Edits to a minibinder against an IrrE N-terminal-like domain-containing protein

The target was the IrrE N-terminal-like domain-containing protein from unclassified Krylovirinae.

Target sequence: MSKKVIAHPYDVVVHLHTDRAKLARAAMHSRDAREELLDSLDGVAGVCCGRGAHVHIGVFVDGAVYRRQTLVHELVHACMEILGDAGVPVERSNNEALAYLLDNLYARLEGFL

Starting binder sequence: GNKYRATLENPEKGLKYILSVEPDRDDPNKFYASIAEFDAKTREVIKEEKIDEPKSWEELEKEAKELLKKKGFNDLDEVFEYLKSQ

Co-folded model of the target and the binder:
Amino acid sequence: MSKKVIAHPYDVVVHLHTDRAKLARAAMHSRDAREELLDSLDGVAGVCCGRGAHVHIGVFVDGAVYRRQTLVHELVHACMEILGDAGVPVERSNNEALAYLLDNLYARLEGFL
Amino acid sequence: GNKYRATLENPEKGLKYILSVEPDRDDPNKFYASIAEFDAKTREVIKEEKIDEPKSWEELEKEAKELLKKKGFNDLDEVFEYLKSQ
């Protein structure tokens, strides 16, 4: 299962995968790179990888609560990648961009777990 | 703004496109591309088309332009100059 959404206003494609092989094929271009990534995902509950225009999130665990917890965990990584690439700081006194982005992406993705 | 992406718009159809380019991991003269078509209002991705084989910049530009011409974009030299210079 794979789902793609656009992170507004940053124009980054955020991909959610629940299958390790599909994530590896989508995130990497060459067979060797795909095999390396897939091997690294063995036994892994969640992942966030890629940068720039595409961020790939994997949630590979069972159980509704555990899947949601894993998604939240990986979304923090994704948001930090997106905001960092955009030059938007995340600080104790200035973190609304992170809060809004995370809230928006979670709302759009959690239904596909 | 980035070496690896540009956003193209078709406001009459309510569609946007993210054109992205990545260098090959092993060959610095080879590149890959992706074109993600999405609804401008909902931001749902409708489809993604890829140049998923390593191409020289010239080959990549030619192939990506052909894909984008089918989407109604014909004056893309400045876009690819921008992407190359980033």
């Amino acid at each position: 299962m794979s789902k793609k959404v656009i992170a507004h206003p940053y124009d980054v494609v955020v991909h959610l995968h629940t299958d390790r092989a599909k994530l590896a094929r989508a995130a990497m271009h060459s067979r060797d790179a795909r095999e390396e990534l897939l091997d690294s995902l063995d036994g892994v509950a969640g992942v966030c990888c890629g940068r720039g225009a595409h961020v790939h999130i994997g949630v590979f665990v069972d159980g509704a609560v555990y899947r949601r917890q894993t998604l939240v965990h990986e979304l923090v990584h994704a948001c930090m990648e997106i905001l960092g690439d955009a030059g938007v700081p995340v600080e104790r006194s200035n973190n609304e961009a992170l809060a809004y982005l995370l809230d928006n992406l979670y709302a759009r993705l959690e239904g596909f777990l | 703004g980035n070496k690896y992406r540009a956003t193209l718009e078709n406001p009459e159809k309510g569609l946007k496109y993210i054109l992205s380019v990545e260098p090959d991991r092993d060959d610095p003269n080879k590149f890959y591309a992706s074109i993600a078509e999405f609804d401008a209002k909902t931001r749902e991705v409708i489809k993604e088309e890829k140049i998923d084989e390593p191409k020289s910049w010239e080959e990549l530009e030619k192939e990506a332009k052909e894909l984008l011409k089918k989407k109604g974009f014909n004056d893309l030299d400045e876009v690819f100059e921008y992407l190359k210079s980033q």

All structures and binding outcomes described here were predicted by computation rather than measured.

Mutant 1. Y4V+S20I+E44V likely made a much looser binder than the reference, meaning the best design so far, initially the starting one. Binder S20 had hydrogen-bonded to target H54, and E44 had formed salt bridges with target K3 and R108, while binder Y4 had no regular partner. Hydrophobic replacements cannot supply such bonds, but the mutant could not be placed reliably, and no single edit could be blamed.

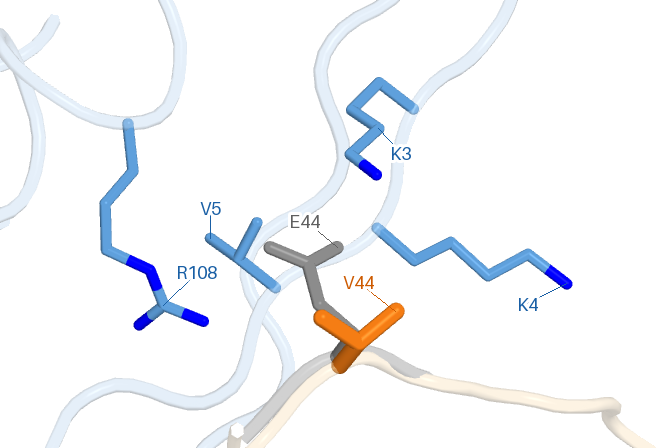
E44V overlaid on the reference pose near target K3 and R108, with the old side chain gray, the new one orange and target residues blue. Each close-up shows one of several predicted models, with close polar atoms joined by dashes; a bond that most other predictions lack is treated as absent in the text.

Mutant 2. Relative to the reference, Y4F+R5H+R25M weakened the predicted association. Histidine at strand position 5 still lay against target A53 but lost arginine's salt bridge to target D85 and hydrogen bond to the Y10 backbone. Methionine at loop position 25 gave up packing with target A33 and a salt bridge to E36. Binder position 4 stayed unengaged, so the missing arginines were the likelier cause.

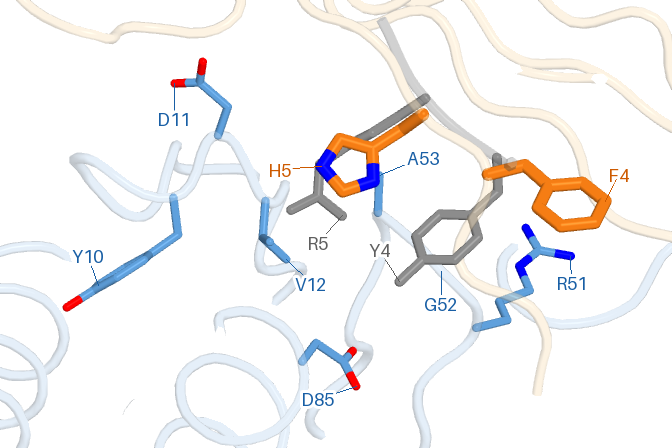
R5H and Y4F with target Y10, A53 and D85.

Mutant 3. With Y4R+R5E+D52E, binding was likely to be far poorer, and no dependable complex emerged. R5E put an acid where arginine had paired with target D85, plausibly causing repulsion. D52E, which lengthened a loop side chain that had bonded to target H29 and R34, may also have contributed.

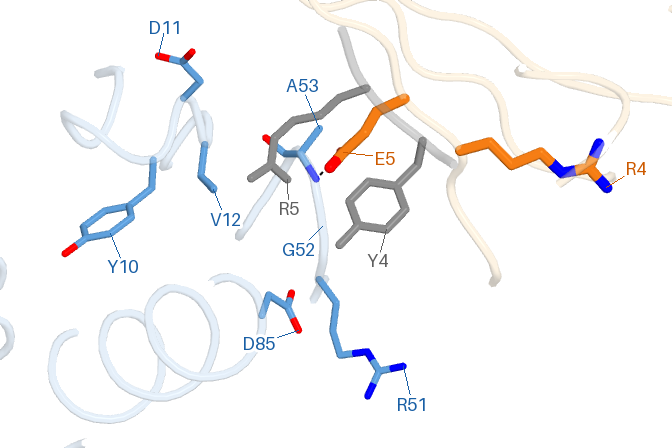
R5E and Y4R with target Y10, A53 and D85.

Mutant 4. What E44K did was sharply reduce predicted binding, leaving the binder's position uncertain. The loop glutamate had paired with target K3 and R108. Lysine presumably turned attraction into repulsion at this basic patch.

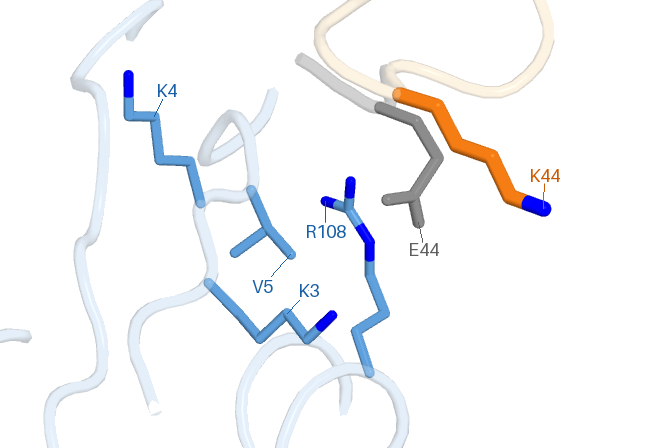
E44K with target K3 and R108.

Mutant 5. Y4Q+Y32F+K50M was likely very detrimental to binding. Binder F32 still rested against target H29, position 50 traded a glancing contact with target A26 for one with H29, and position 4 remained unengaged. Elsewhere, binder S20 lost its bond to target H54, and binder D52 its bonds to target H29 and R34. These indirect losses could not be traced to one edit.

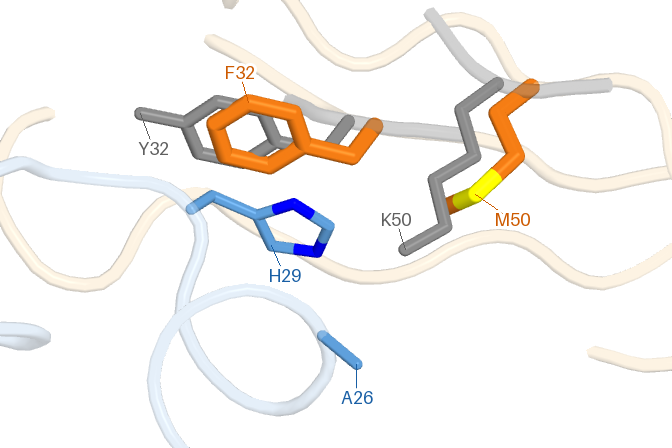
Y32F and K50M with target A26 and H29.

Mutant 6. T42Q sent predicted binding down from the reference. This loop residue hydrogen-bonded to target R108 through its own backbone, and glutamine kept that bond. However, binder I18 lost its packing with target I6, and binder V45 with target V5, suggesting that the longer side chain disturbed the nearby hydrophobic fit.

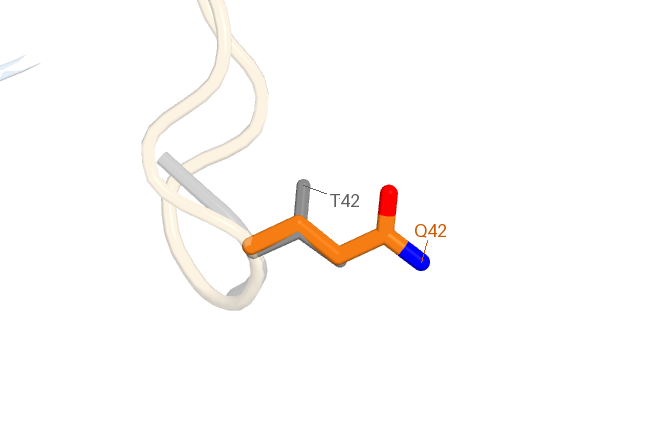
T42Q, with no target residue near enough to be drawn.

Mutant 7. R5K+F38Q+E44D likely made the binder much looser, and its placement was unresolved. F38Q replaced an aromatic ring lying against target I6 with a polar amide. The other edits preserved charge but shortened the reach toward target D85 and toward K3 and R108. Either lost packing or altered salt-bridge geometry could have been responsible.

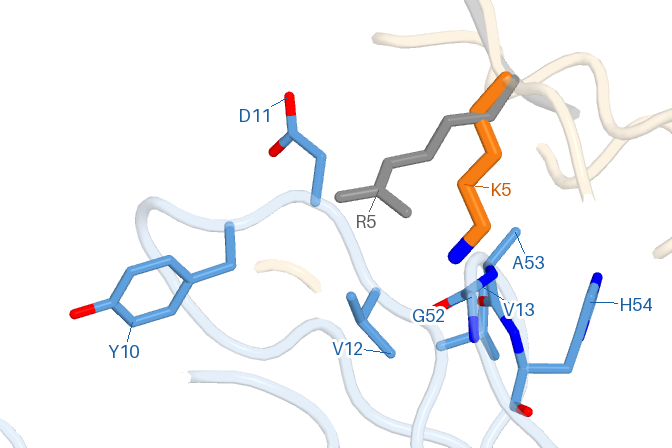
R5K overlaid on the reference pose near target Y10, G52 and A53.

Mutant 8. D52E weakened the modelled association relative to the reference. Aspartate had made a hydrogen bond to target H29 and a salt bridge to R34, whereas glutamate only grazed R34. Binder I18 also slipped off target I6. Since the charge was unchanged, the extra methylene probably misplaced the carboxylate.

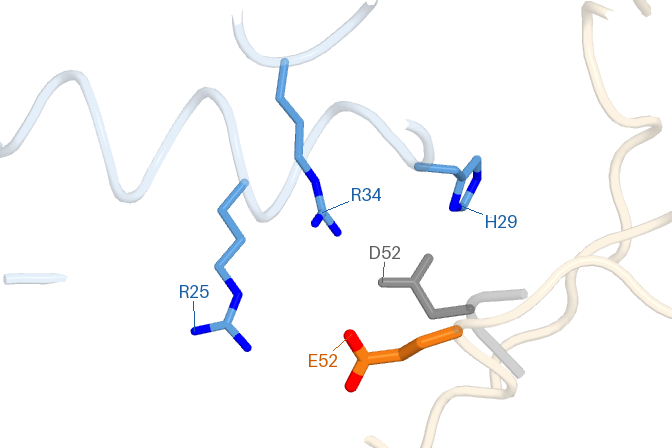
D52E with target H29 and R34.

Mutant 9. With V45P, binding was expected to be much poorer, and no trustworthy arrangement was found. The loop valine had nestled against target K4, V5 and I6. Proline restricts the backbone and lacks an amide hydrogen, so it may have distorted the binder's fit along this target strand.

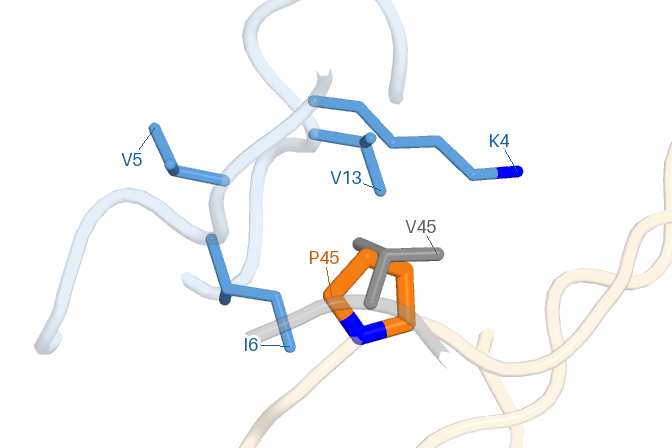
V45P with target K4, V5 and I6.

Mutant 10. The effect of R25P was to reduce predicted binding. Arginine had lain across A33 of a target helix and paired with its E36. Proline, short and uncharged, kept neither contact, which probably explained the decline.

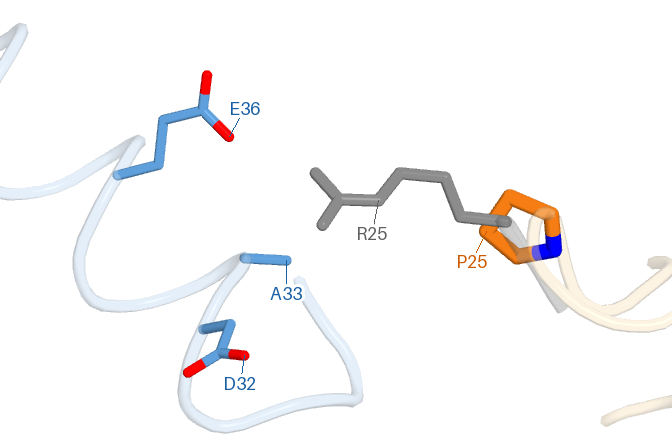
R25P with target A33 and E36.

Mutant 11. S20E was likely beneficial for binding, and this mutant became the reference. Serine had bonded to target H54, whereas the longer glutamate reached from its strand to pack against target A53 and hydrogen-bond to its backbone. Binder K16 gained a salt bridge to target D11, and binder R43 gained packing with target I6. Together these apparently outweighed the contacts lost by binder R5, I18 and E22 with target Y10, I6 and H29, respectively.

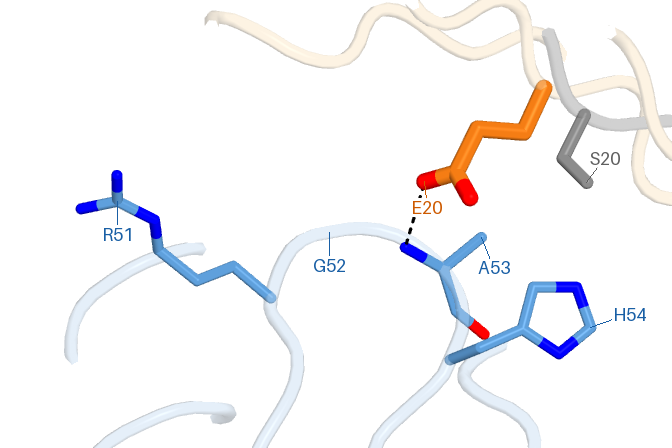
S20E with target A53 and H54.

Mutant 12. R43Y brought computed binding down from the new reference. Tyrosine kept this loop position's packing with target I6 and H8 and added hydrogen bonds to H8 and, through its backbone, to I6 and R108. Binder R5 switched its backbone partner from target D11 to G52, and binder E22 regained target H29. The contacts did not explain the decline.

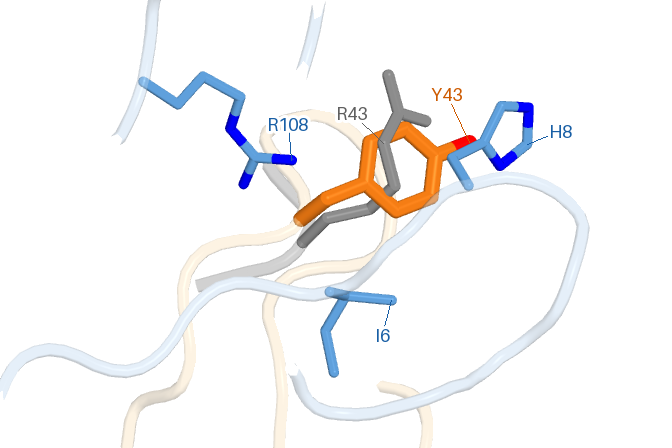
R43Y with target I6, H8 and R108.

Mutant 13. Y32T+F38W+I51Y likely made a far looser binder, with no credible docking. Y32T removed a ring from beside target H29, while I51Y enlarged a residue that had only brushed that histidine. Tryptophan may have crowded target I6, but the roles of these strand edits could not be separated.

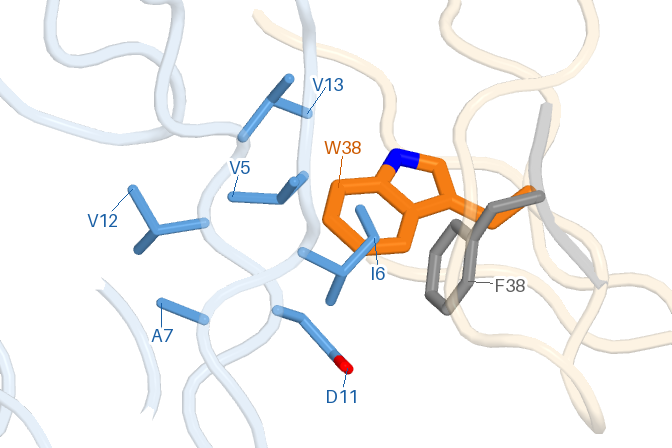
F38W overlaid on the reference pose near target I6, D11 and V13.

Mutant 14. Relative to the reference, R25E weakened the predicted association. The contacts with target A33 and E36 vanished, although binder R5 shifted from target D11 to G52 and binder E22 bonded to target H29. Since neutral proline had also lowered predicted binding, losing arginine seemed a sufficient reason, with or without repulsion.

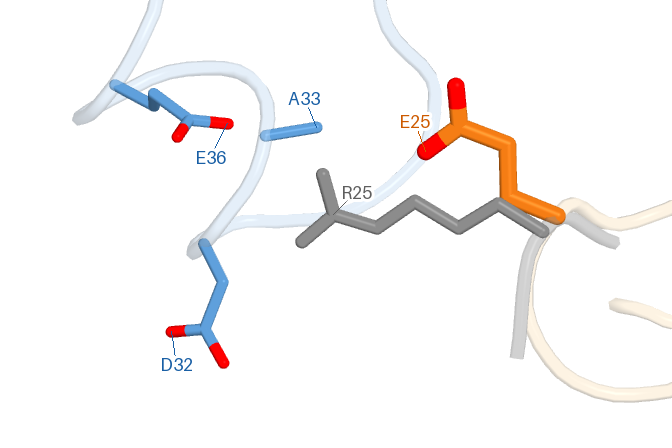
R25E with target D32, A33 and E36.

Mutant 15. With R25Y+Y32S+I51H, binding was likely to be far poorer, and the bound geometry was uncertain. Tyrosine could not replace arginine's salt bridge to target E36, and the other edits changed side chains beside target H29. A diminished hold on this largely helical region was a plausible cause.

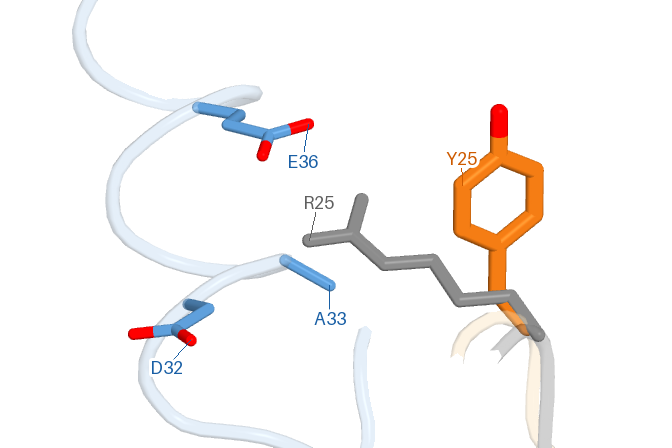
R25Y overlaid on the reference pose near target A33 and E36.

Mutant 16. What V21I+A36V+F38Y did was boost predicted binding, and these strand edits joined S20E in the reference. Binder A36 had only skimmed target V13 and H54, whereas the larger valine packed against V13. Binder Y38 kept the ring contact with target I6 and added a hydrogen bond to D11, as its hydroxyl allows. Binder position 21 had no lasting target contact before or after. Elsewhere, binder R5 moved from target D11 to G52, E22 regained target H29, and R43 left target I6. The new packing and bonding plausibly helped, though no edit was tested alone.

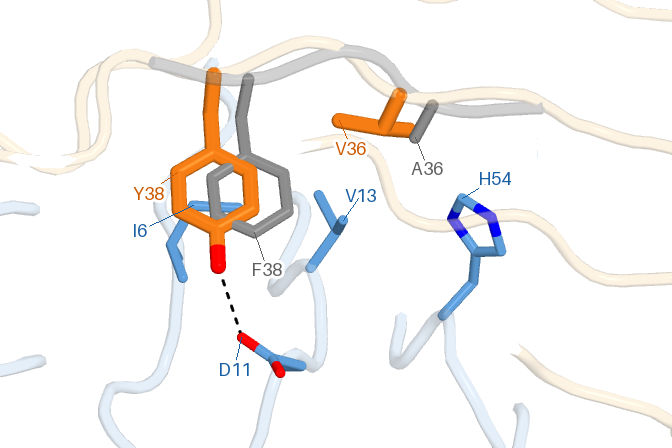
F38Y and A36V with target I6, D11, V13 and H54.

Mutant 17. R43Y, made on this reference, was likely about neutral for binding. Arginine already packed against and bonded to target H8, and its backbone bonded to target R108. Tyrosine kept these contacts and added packing and a backbone hydrogen bond with target I6. As in mutant 12, added contacts brought no predicted gain, and the edit was not retained.

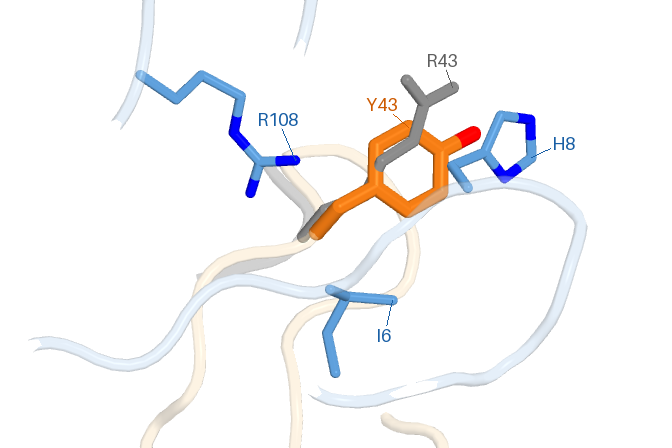
R43Y with target I6, H8 and R108.

Mutant 18. Y32S+V36R+Y38V sent predicted binding far below the reference and left the complex ill defined. The edits removed the rings beside target H29 and I6 and the hydroxyl available to target D11, and put a long, charged side chain opposite hydrophobic target V13. Any of these could have spoiled the fit.

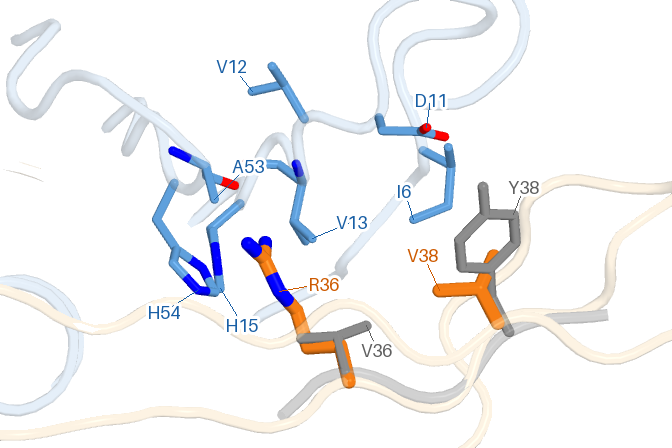
V36R and Y38V overlaid on the reference pose near target I6, D11 and V13.

Mutant 19. E22Y+S34E+D52E likely made the binder much looser than the reference. Binder E34 kept serine's hydrogen bond to target H54 and gained a salt bridge to R51. However, binder Y22 lay against target R51 instead of bonding to H29, and binder E52 made only marginal contact with target H29 and R34. The new contacts apparently could not offset the bonds lost there.

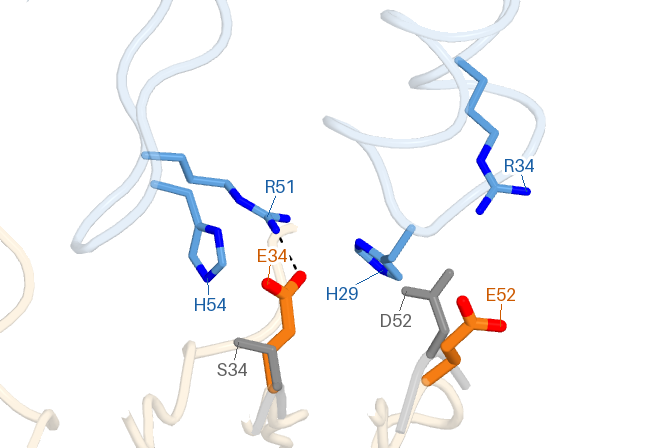
D52E and S34E with target H29, R34, R51 and H54.

The best design overall was mutant 16, carrying S20E+V21I+A36V+F38Y. It was predicted to bind better than the starting design, with a confidently modelled interface.

Final binder sequence: GNKYRATLENPEKGLKYILEIEPDRDDPNKFYASIVEYDAKTREVIKEEKIDEPKSWEELEKEAKELLKKKGFNDLDEVFEYLKSQ

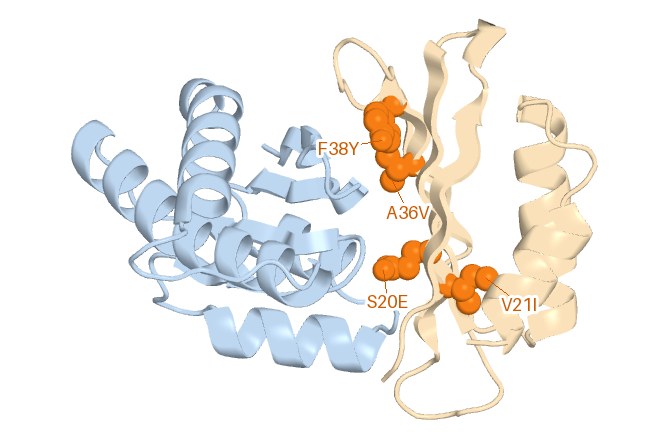
The final complex, with the target pale blue, the binder pale orange and side chains that differ from the start as orange spheres.

The predictions favored a binder that met the target's hydrophobic strand residues with V45 against K4, V5 and I6, V36 against V13, and Y38 against I6 with a bond to D11, although the last two were introduced only together. Around this patch they favored complementary charges: binder E44 for target K3 and R108, R25 for target E36, the short D52 for target R34 and H29, and, on evidence from combined edits, R5 for target D85. Glutamate was preferred to serine at binder position 20, where it reached the backbone of target A53, while binder E22 and Y32 engaged target H29. The single edits to avoid were charge reversal at binder position 25 or 44, proline at 25 or 45, glutamine at 42 and glutamate at 52, and tyrosine at 43 offered no gain. Every combination that replaced binder Y32 or removed the ring at 38 was also predicted to bind far less well.